# Shaping a nanobody against an LSM domain-containing protein

A surface that mixes oily side chains with charges, amides and exposed backbone poses a chemical problem: a binder must cover the nonpolar parts without stranding polar groups away from water. Here that surface belongs to an LSM domain-containing protein from Cytophagales, and the binder is a nanobody. All structures and binding effects are computed, not measured, and may be mistaken.

Target sequence: MGKRLIRIRATELLNNWTSETANRLINAEVNVVFLDGRTLHGRLLNVQNFELSVRDNVGHGHLVPIQTVDEVILDEKAPF

Starting nanobody: QVQLVESGGGSVQAGGSLRLSCAASGNINGNFVFGWFRQGPGKEREGVASIWPADGRTYYTDSVKGRFTISQDNAKNTIYLQMNSLKPEDTAMYFCAGREIRPNGGIYTIDNTYWGRGTQVTVSS

Modelled complex:
Amino acid sequence: MGKRLIRIRATELLNNWTSETANRLINAEVNVVFLDGRTLHGRLLNVQNFELSVRDNVGHGHLVPIQTVDEVILDEKAPF
Amino acid sequence: QVQLVESGGGSVQAGGSLRLSCAASGNINGNFVFGWFRQGPGKEREGVASIWPADGRTYYTDSVKGRFTISQDNAKNTIYLQMNSLKPEDTAMYFCAGREIRPNGGIYTIDNTYWGRGTQVTVSS
């Protein structure tokens, strides 16, 4: 099947954080888009206390303050 | 090194107001996100409000939206939390935190976090 991209604005992430949203996003592969347009690709481990915890593809952890984030894009890759 | 000193805590009745101050000093020329956190009796510490002075963006936890306002005075290196319509559930030790951000490959990540000692807020029925 094809790829599905889901865009979640930083304000929506904070305002609408529910168990359903957490289940959808936790451990998902995401692109974190910063306000200047740059991106961090990795696995979203947690969103807590105005911070995103992201593990990149080489295993390094990153703590990202939500204020620097424009949106989070859920990167659901299709098997092909 | 960075020092953060909170003040303005105290006891008030429900419906009352308090203003907390967080004075920052030391090597504070970097890019910082400041925030207020609280820890109530038998609870985990939680984020209350956060501000990034570089662009003024603020965020609030849902339980305080519309009642609390975070603000800054860069001339005094002070971050404020105006707390209105206080409820007994707001009773907690309130901490100021400064999260230093450094670019790493063009992304913004937290490099260091500095904590104040806290100021007690008690709201009675």

Residues are numbered sequentially along each chain, not by an antibody scheme. Each step mutates the template, meaning the best design so far, and is compared with it.

## I101T and G106S

Problem: Does the I101T, G106S variant lose affinity for the target?

Solution: Yes, the predicted loss is large, and the template stays. In CDR3, I101 rests on target P65, while G106 only grazes target R38. The variant cannot be placed reliably. Threonine brings a hydroxyl to a nonpolar contact, and serine restricts a flexible backbone, so either could be responsible.

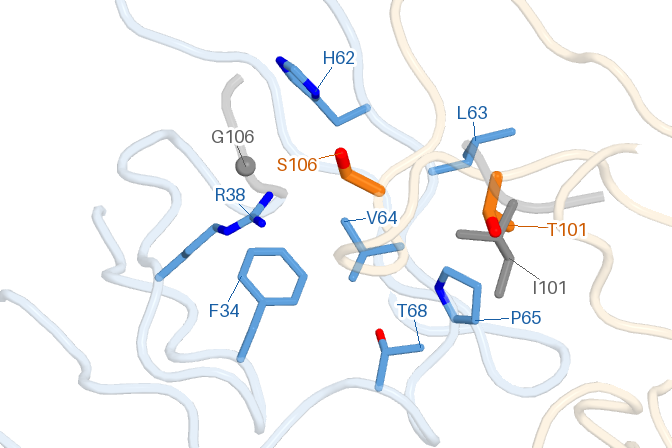
I101T and G106S near target F34, R38, P65 and T68, with old side chains gray, new ones orange and target residues blue. In every panel, a dashed line is a polar contact in that particular model; the discussion ignores those that don't recur across predictions.

## P103L

Problem: What verdict would you give P103L for binding the target?

Solution: Favourable; predicted binding goes up, and P103L enters the template. The CDR3 proline has no steady partner, whereas leucine lies against target R38, probably using the arginine's hydrocarbon stem. Elsewhere, binder V33 gains target Q67, and binder R99 hydrogen-bonds to the backbone of target N49. Binder W52, R57 and T109 lose contacts with target L35, V69 and H62, respectively.

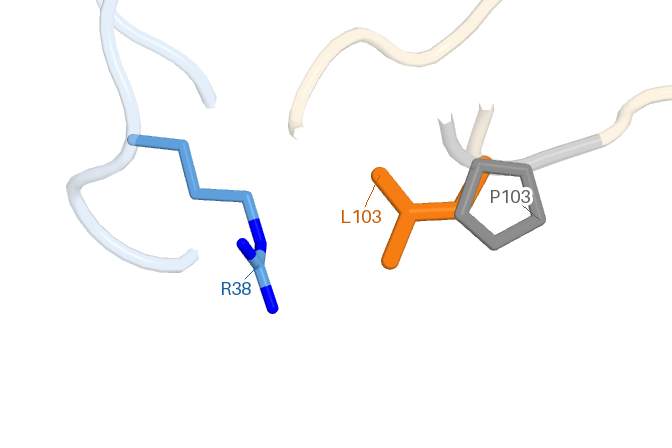
P103L beside target R38.

## Y108K

Problem: Is Y108K likely to strengthen binding?

Solution: No, it is predicted to weaken it greatly, and is dropped. Y108 in CDR3 touches target F34, D36 and T68 and hydrogen-bonds to D36. With lysine, no dependable complex emerges. Although lysine could pair with aspartate, it presumably cannot replace a broad ring tipped with a hydroxyl.

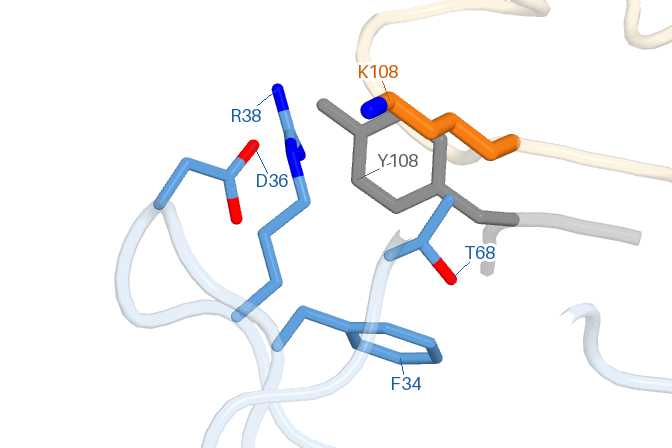
Y108K laid onto the earlier design's pose, with target F34, D36, R38 and T68.

## R57F and Y59Q

Problem: What consequence do R57F and Y59Q have for binding?

Solution: Predicted binding becomes much weaker, so neither is kept. In CDR2, R57 hydrogen-bonds to the backbone of target Q67, and Y59 covers target T11, L14, F50 and Q67. The variant's placement is uncertain. Phenylalanine cannot donate that bond, and glutamine offers less nonpolar surface, but their effects cannot be separated.

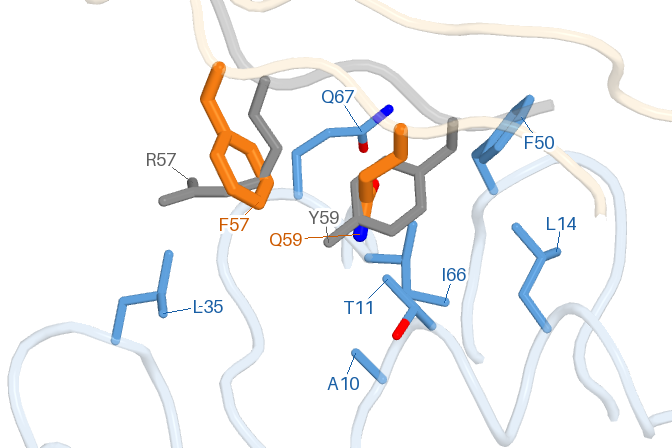
R57F and Y59Q among target T11, L14, L35, F50 and Q67.

## R99V and G106K

Problem: If the binder carried R99V and G106K, would its binding get stronger?

Solution: No, it is expected to weaken sharply, and the template stands. In CDR3, R99 forms a salt bridge with target E51 and bonds to the backbone of target N49, while G106 skims target F34 and R38. The variant finds no trustworthy pose. Valine cannot make those polar links, and lysine adds bulk and positive charge near R38; the pair does not show which matters.

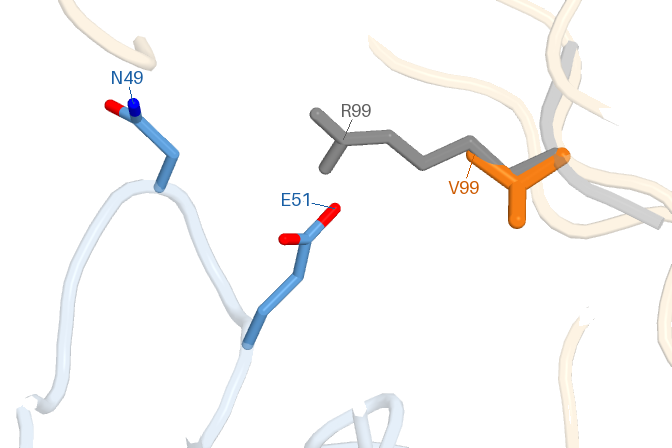
R99V laid onto the earlier design's pose, with target N49 and E51.

## I101V and T109E

Problem: If I101V and T109E were made, would you call the result a stronger or weaker binder?

Solution: Stronger, by prediction, and both CDR3 mutations join the template. V101 keeps target P65 but gives up target T68. T109 only brushes target H62, L63 and P65, whereas E109 hydrogen-bonds to H62, which binder I107 now also touches. A carboxylate suits a histidine partner and may explain the gain, though neither mutation is tested alone.

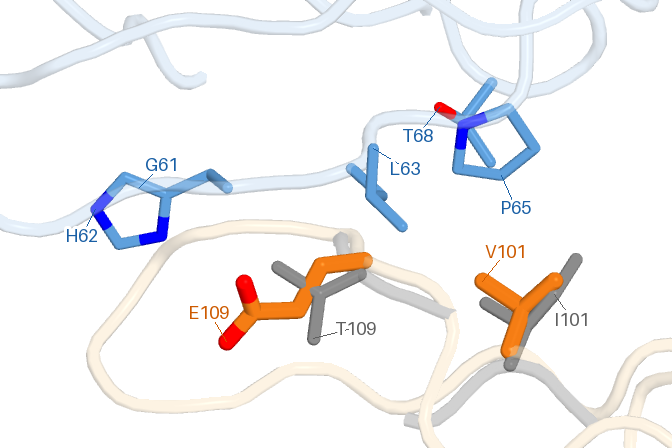
I101V and T109E near target H62, L63, P65 and T68.

## I51Q and I110K

Problem: Does the I51Q, I110K variant lose affinity?

Solution: Yes, much of its predicted affinity is lost, and both mutations are discarded. I51 in CDR2 hardly reaches target Q67. I110 in CDR3 contacts target E51, L63 and P65 and shares a backbone hydrogen bond with L63. The variant has no reliable placement. Lysine may suit that largely nonpolar patch poorly, or glutamine may disturb the nanobody's own packing.

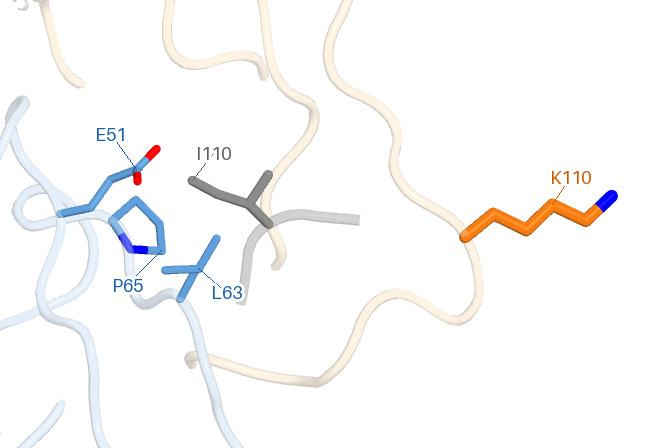
I110K laid onto the earlier design's pose, with target E51, L63 and P65.

## L103V

Problem: What verdict would you give L103V?

Solution: Unfavourable; predicted binding falls steeply, so leucine stays. L103 in CDR3 leans on target R38, which valine scarcely reaches. Since proline also lacks a steady contact here, reach seems to matter, although this contact alone may not explain so large a fall.

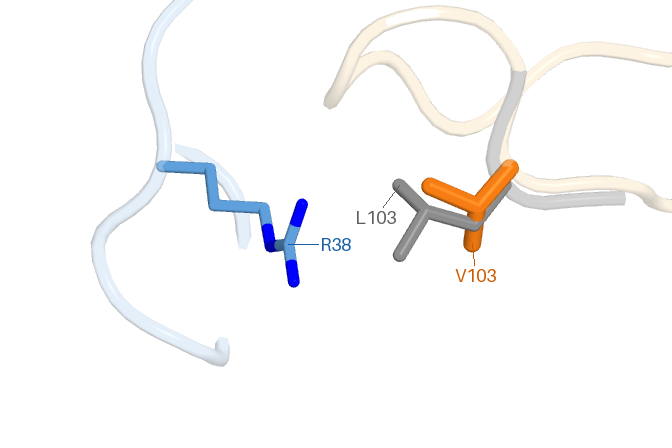
L103V beside target R38.

## S50W

Problem: Is S50W likely to strengthen binding?

Solution: No, a large weakening is predicted, and serine remains. S50 in CDR2 sits against target F50 and hydrogen-bonds to target Q67. Tryptophan leaves F50, reaches target T11, L14 and Q67, and bonds to the Q67 backbone. Meanwhile, binder F37 loses target N49, and binder R57 loses its bond to the Q67 backbone. The bulky ring probably shifts the interface, at a cost its new contacts do not repay.

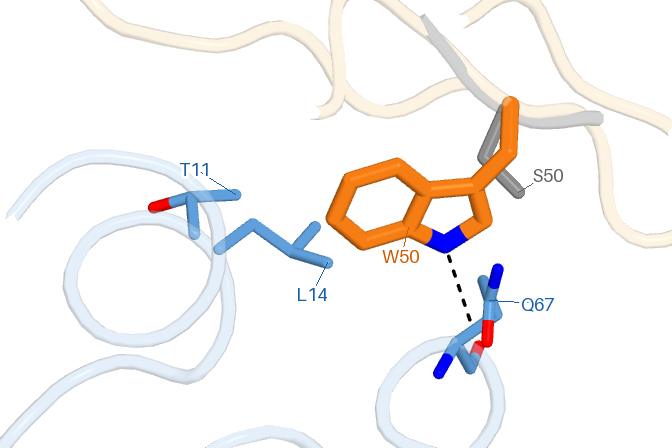
S50W with the old binder laid onto the new pose, near target T11, L14 and Q67.

## I110N

Problem: What consequence does I110N have for binding?

Solution: Modelled binding becomes far weaker, and the template is unchanged. I110 in CDR3 touches target E51, L63 and P65 and pairs with the L63 backbone; the asparagine variant cannot be positioned with confidence. Asparagine has the same backbone groups, so the likely problem is a polar amide against leucine and proline. That also fits the result with I110K.

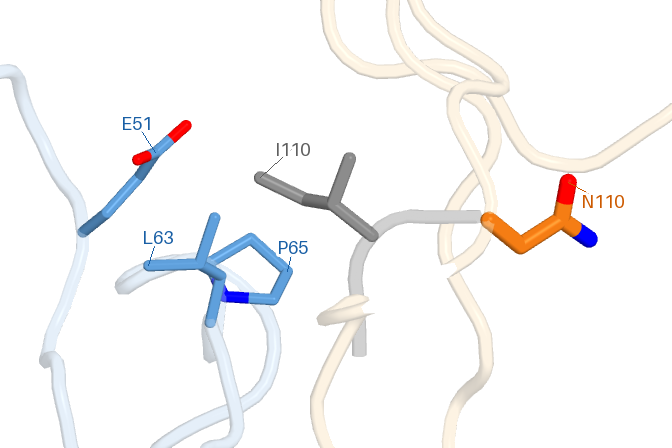
I110N laid onto the earlier design's pose, with target E51, L63 and P65.

## R99S

Problem: If the binder carried R99S, would its binding get stronger?

Solution: No, predicted binding stays about the same, and the template keeps arginine. The CDR3 salt bridge to target E51 disappears, and serine makes only glancing contact. The bridge seems dispensable, perhaps because water satisfies these charges equally well. Its loss alone is therefore unlikely to explain the R99V, G106K result.

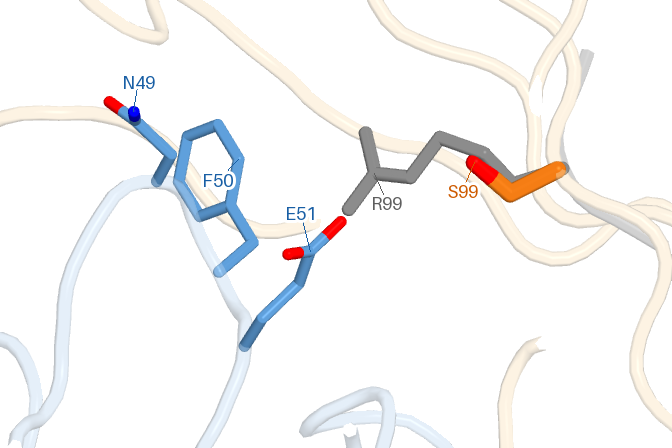
R99S near target N49, F50 and E51.

## R99M and I107Y

Problem: If R99M and I107Y were made, would you call the result a stronger or weaker binder?

Solution: Weaker, by prediction, so neither CDR3 mutation is adopted. M99 gives up the salt bridge and hardly meets target E51. Y107 keeps isoleucine's contacts with target L40 and H62 and adds target F34. Since R99S tolerates losing the bridge, suspicion falls on tyrosine's bulk, but methionine could carry its own cost.

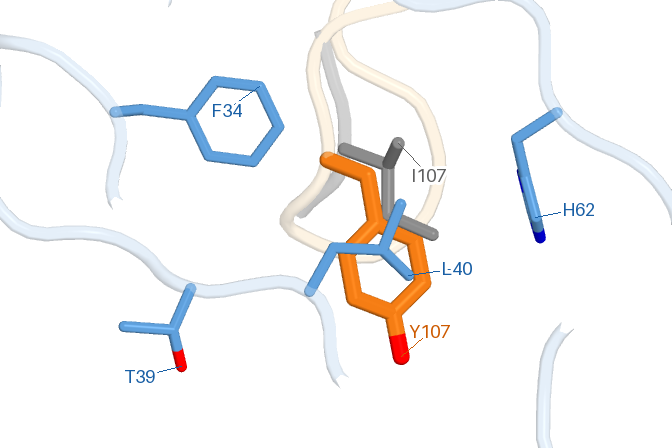
I107Y among target F34, T39, L40 and H62.

## W52Y and D55N

Problem: Does the W52Y, D55N variant lose affinity?

Solution: No, it gains predicted affinity and becomes the template. In CDR2, W52 touches target Q67, and Y52 reaches target T68 as well. D55 has no steady partner, whereas N55 hydrogen-bonds to the Q67 backbone; an amide can donate to a carbonyl, as a carboxylate cannot. Binder R57 loses its own bond there but gains target L35. Binder V33 gains target P65, and binder I110 loses target E51. Either mutation, or both, may account for the improvement.

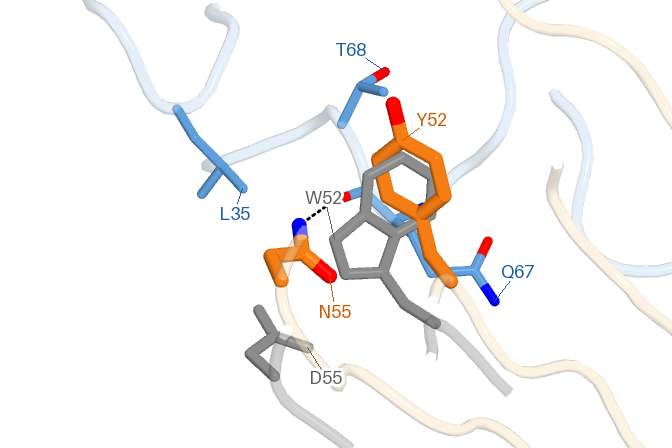
W52Y and D55N near target L35, Q67 and T68.

## R99S and I110V

Problem: What verdict would you give R99S with I110V?

Solution: Neutral; predicted binding is flat, and the template is retained. In CDR3, S99 again forfeits the salt bridge to target E51. V110 preserves the backbone bond to target L63 and the contacts with L63 and P65, though binder Y52 loses target T68. Unlike asparagine, valine apparently supplies the nonpolar surface needed here.

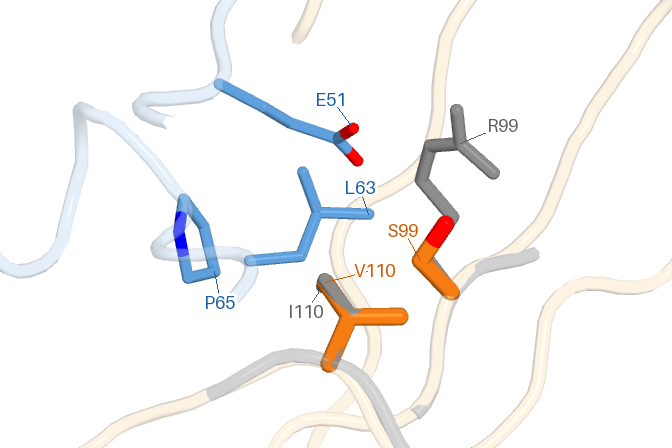
R99S and I110V near target E51, L63 and P65.

## I107V

Problem: Is I107V likely to strengthen binding?

Solution: No, it is predicted to be neutral, so isoleucine stays. Both side chains meet target L40 and H62 from CDR3, suggesting that isoleucine's extra carbon contributes little.

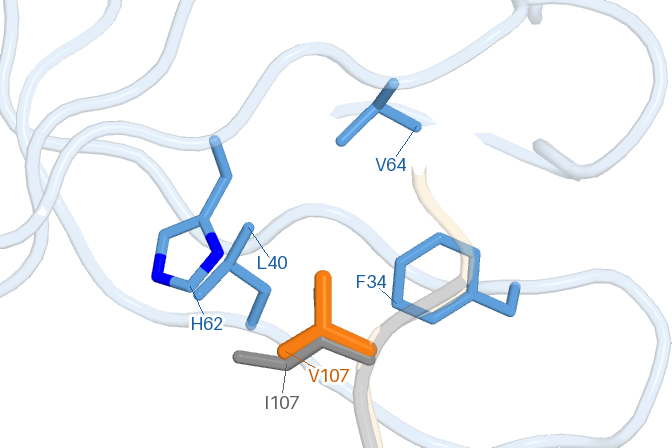
I107V among target F34, L40, H62 and V64.

## Y52T

Problem: What consequence does Y52T have for binding?

Solution: Predicted binding becomes weaker, and tyrosine is kept. Y52 in CDR2 covers target Q67 and T68, while threonine only skims Q67. Binder N55 and R57 also lose their hold on Q67, and binder V33 moves from target P65 to Q67. Binder R99 gains a bond to the target N49 backbone and binder I110 regains target E51, without making up the loss. An aromatic ring, whether tryptophan or tyrosine, probably helps seat this loop.

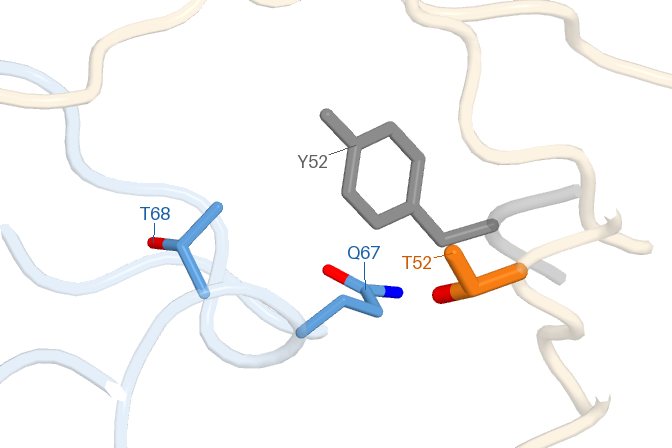
Y52T beside target Q67 and T68.

## What this target wants from a binder

The best design carries W52Y, D55N, I101V, P103L and T109E. It is predicted to bind far better than the start, with a confidently modelled interface.

Final sequence: QVQLVESGGGSVQAGGSLRLSCAASGNINGNFVFGWFRQGPGKEREGVASIYPANGRTYYTDSVKGRFTISQDNAKNTIYLQMNSLKPEDTAMYFCAGREVRLNGGIYEIDNTYWGRGTQVTVSS

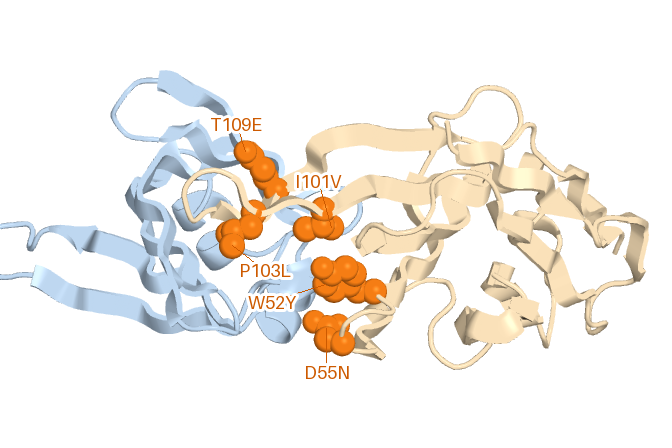
The whole final complex, with the target pale blue, the binder pale orange and side chains that differ from the start as orange spheres.

In CDR3, the predictions favor a nonpolar isoleucine or valine at 110, against target L63 and P65 and paired with the L63 backbone. They favor tyrosine at 108 for target F34 and D36, leucine at 103 to reach target R38, and a compact aliphatic residue at 107 for target L40 and H62. V101 on target P65 and E109 bonded to target H62 are favored as a pair. The salt bridge from binder R99 to target E51 appears optional.

In CDR2, they favor a small serine at 50 and an aromatic ring at 52 over target Q67, with Y52 and the hydrogen-bond donor N55 supported together. R57 and Y59, the latter covering target T11, L14 and F50, are worth keeping, though they are only tested jointly.

The predictions argue against a polar side chain at 110, lysine at 108, tryptophan at 50, and shortening 52 or 103. Replacing G106 calls for caution, since both variants that do so fare very poorly, although each carries another mutation.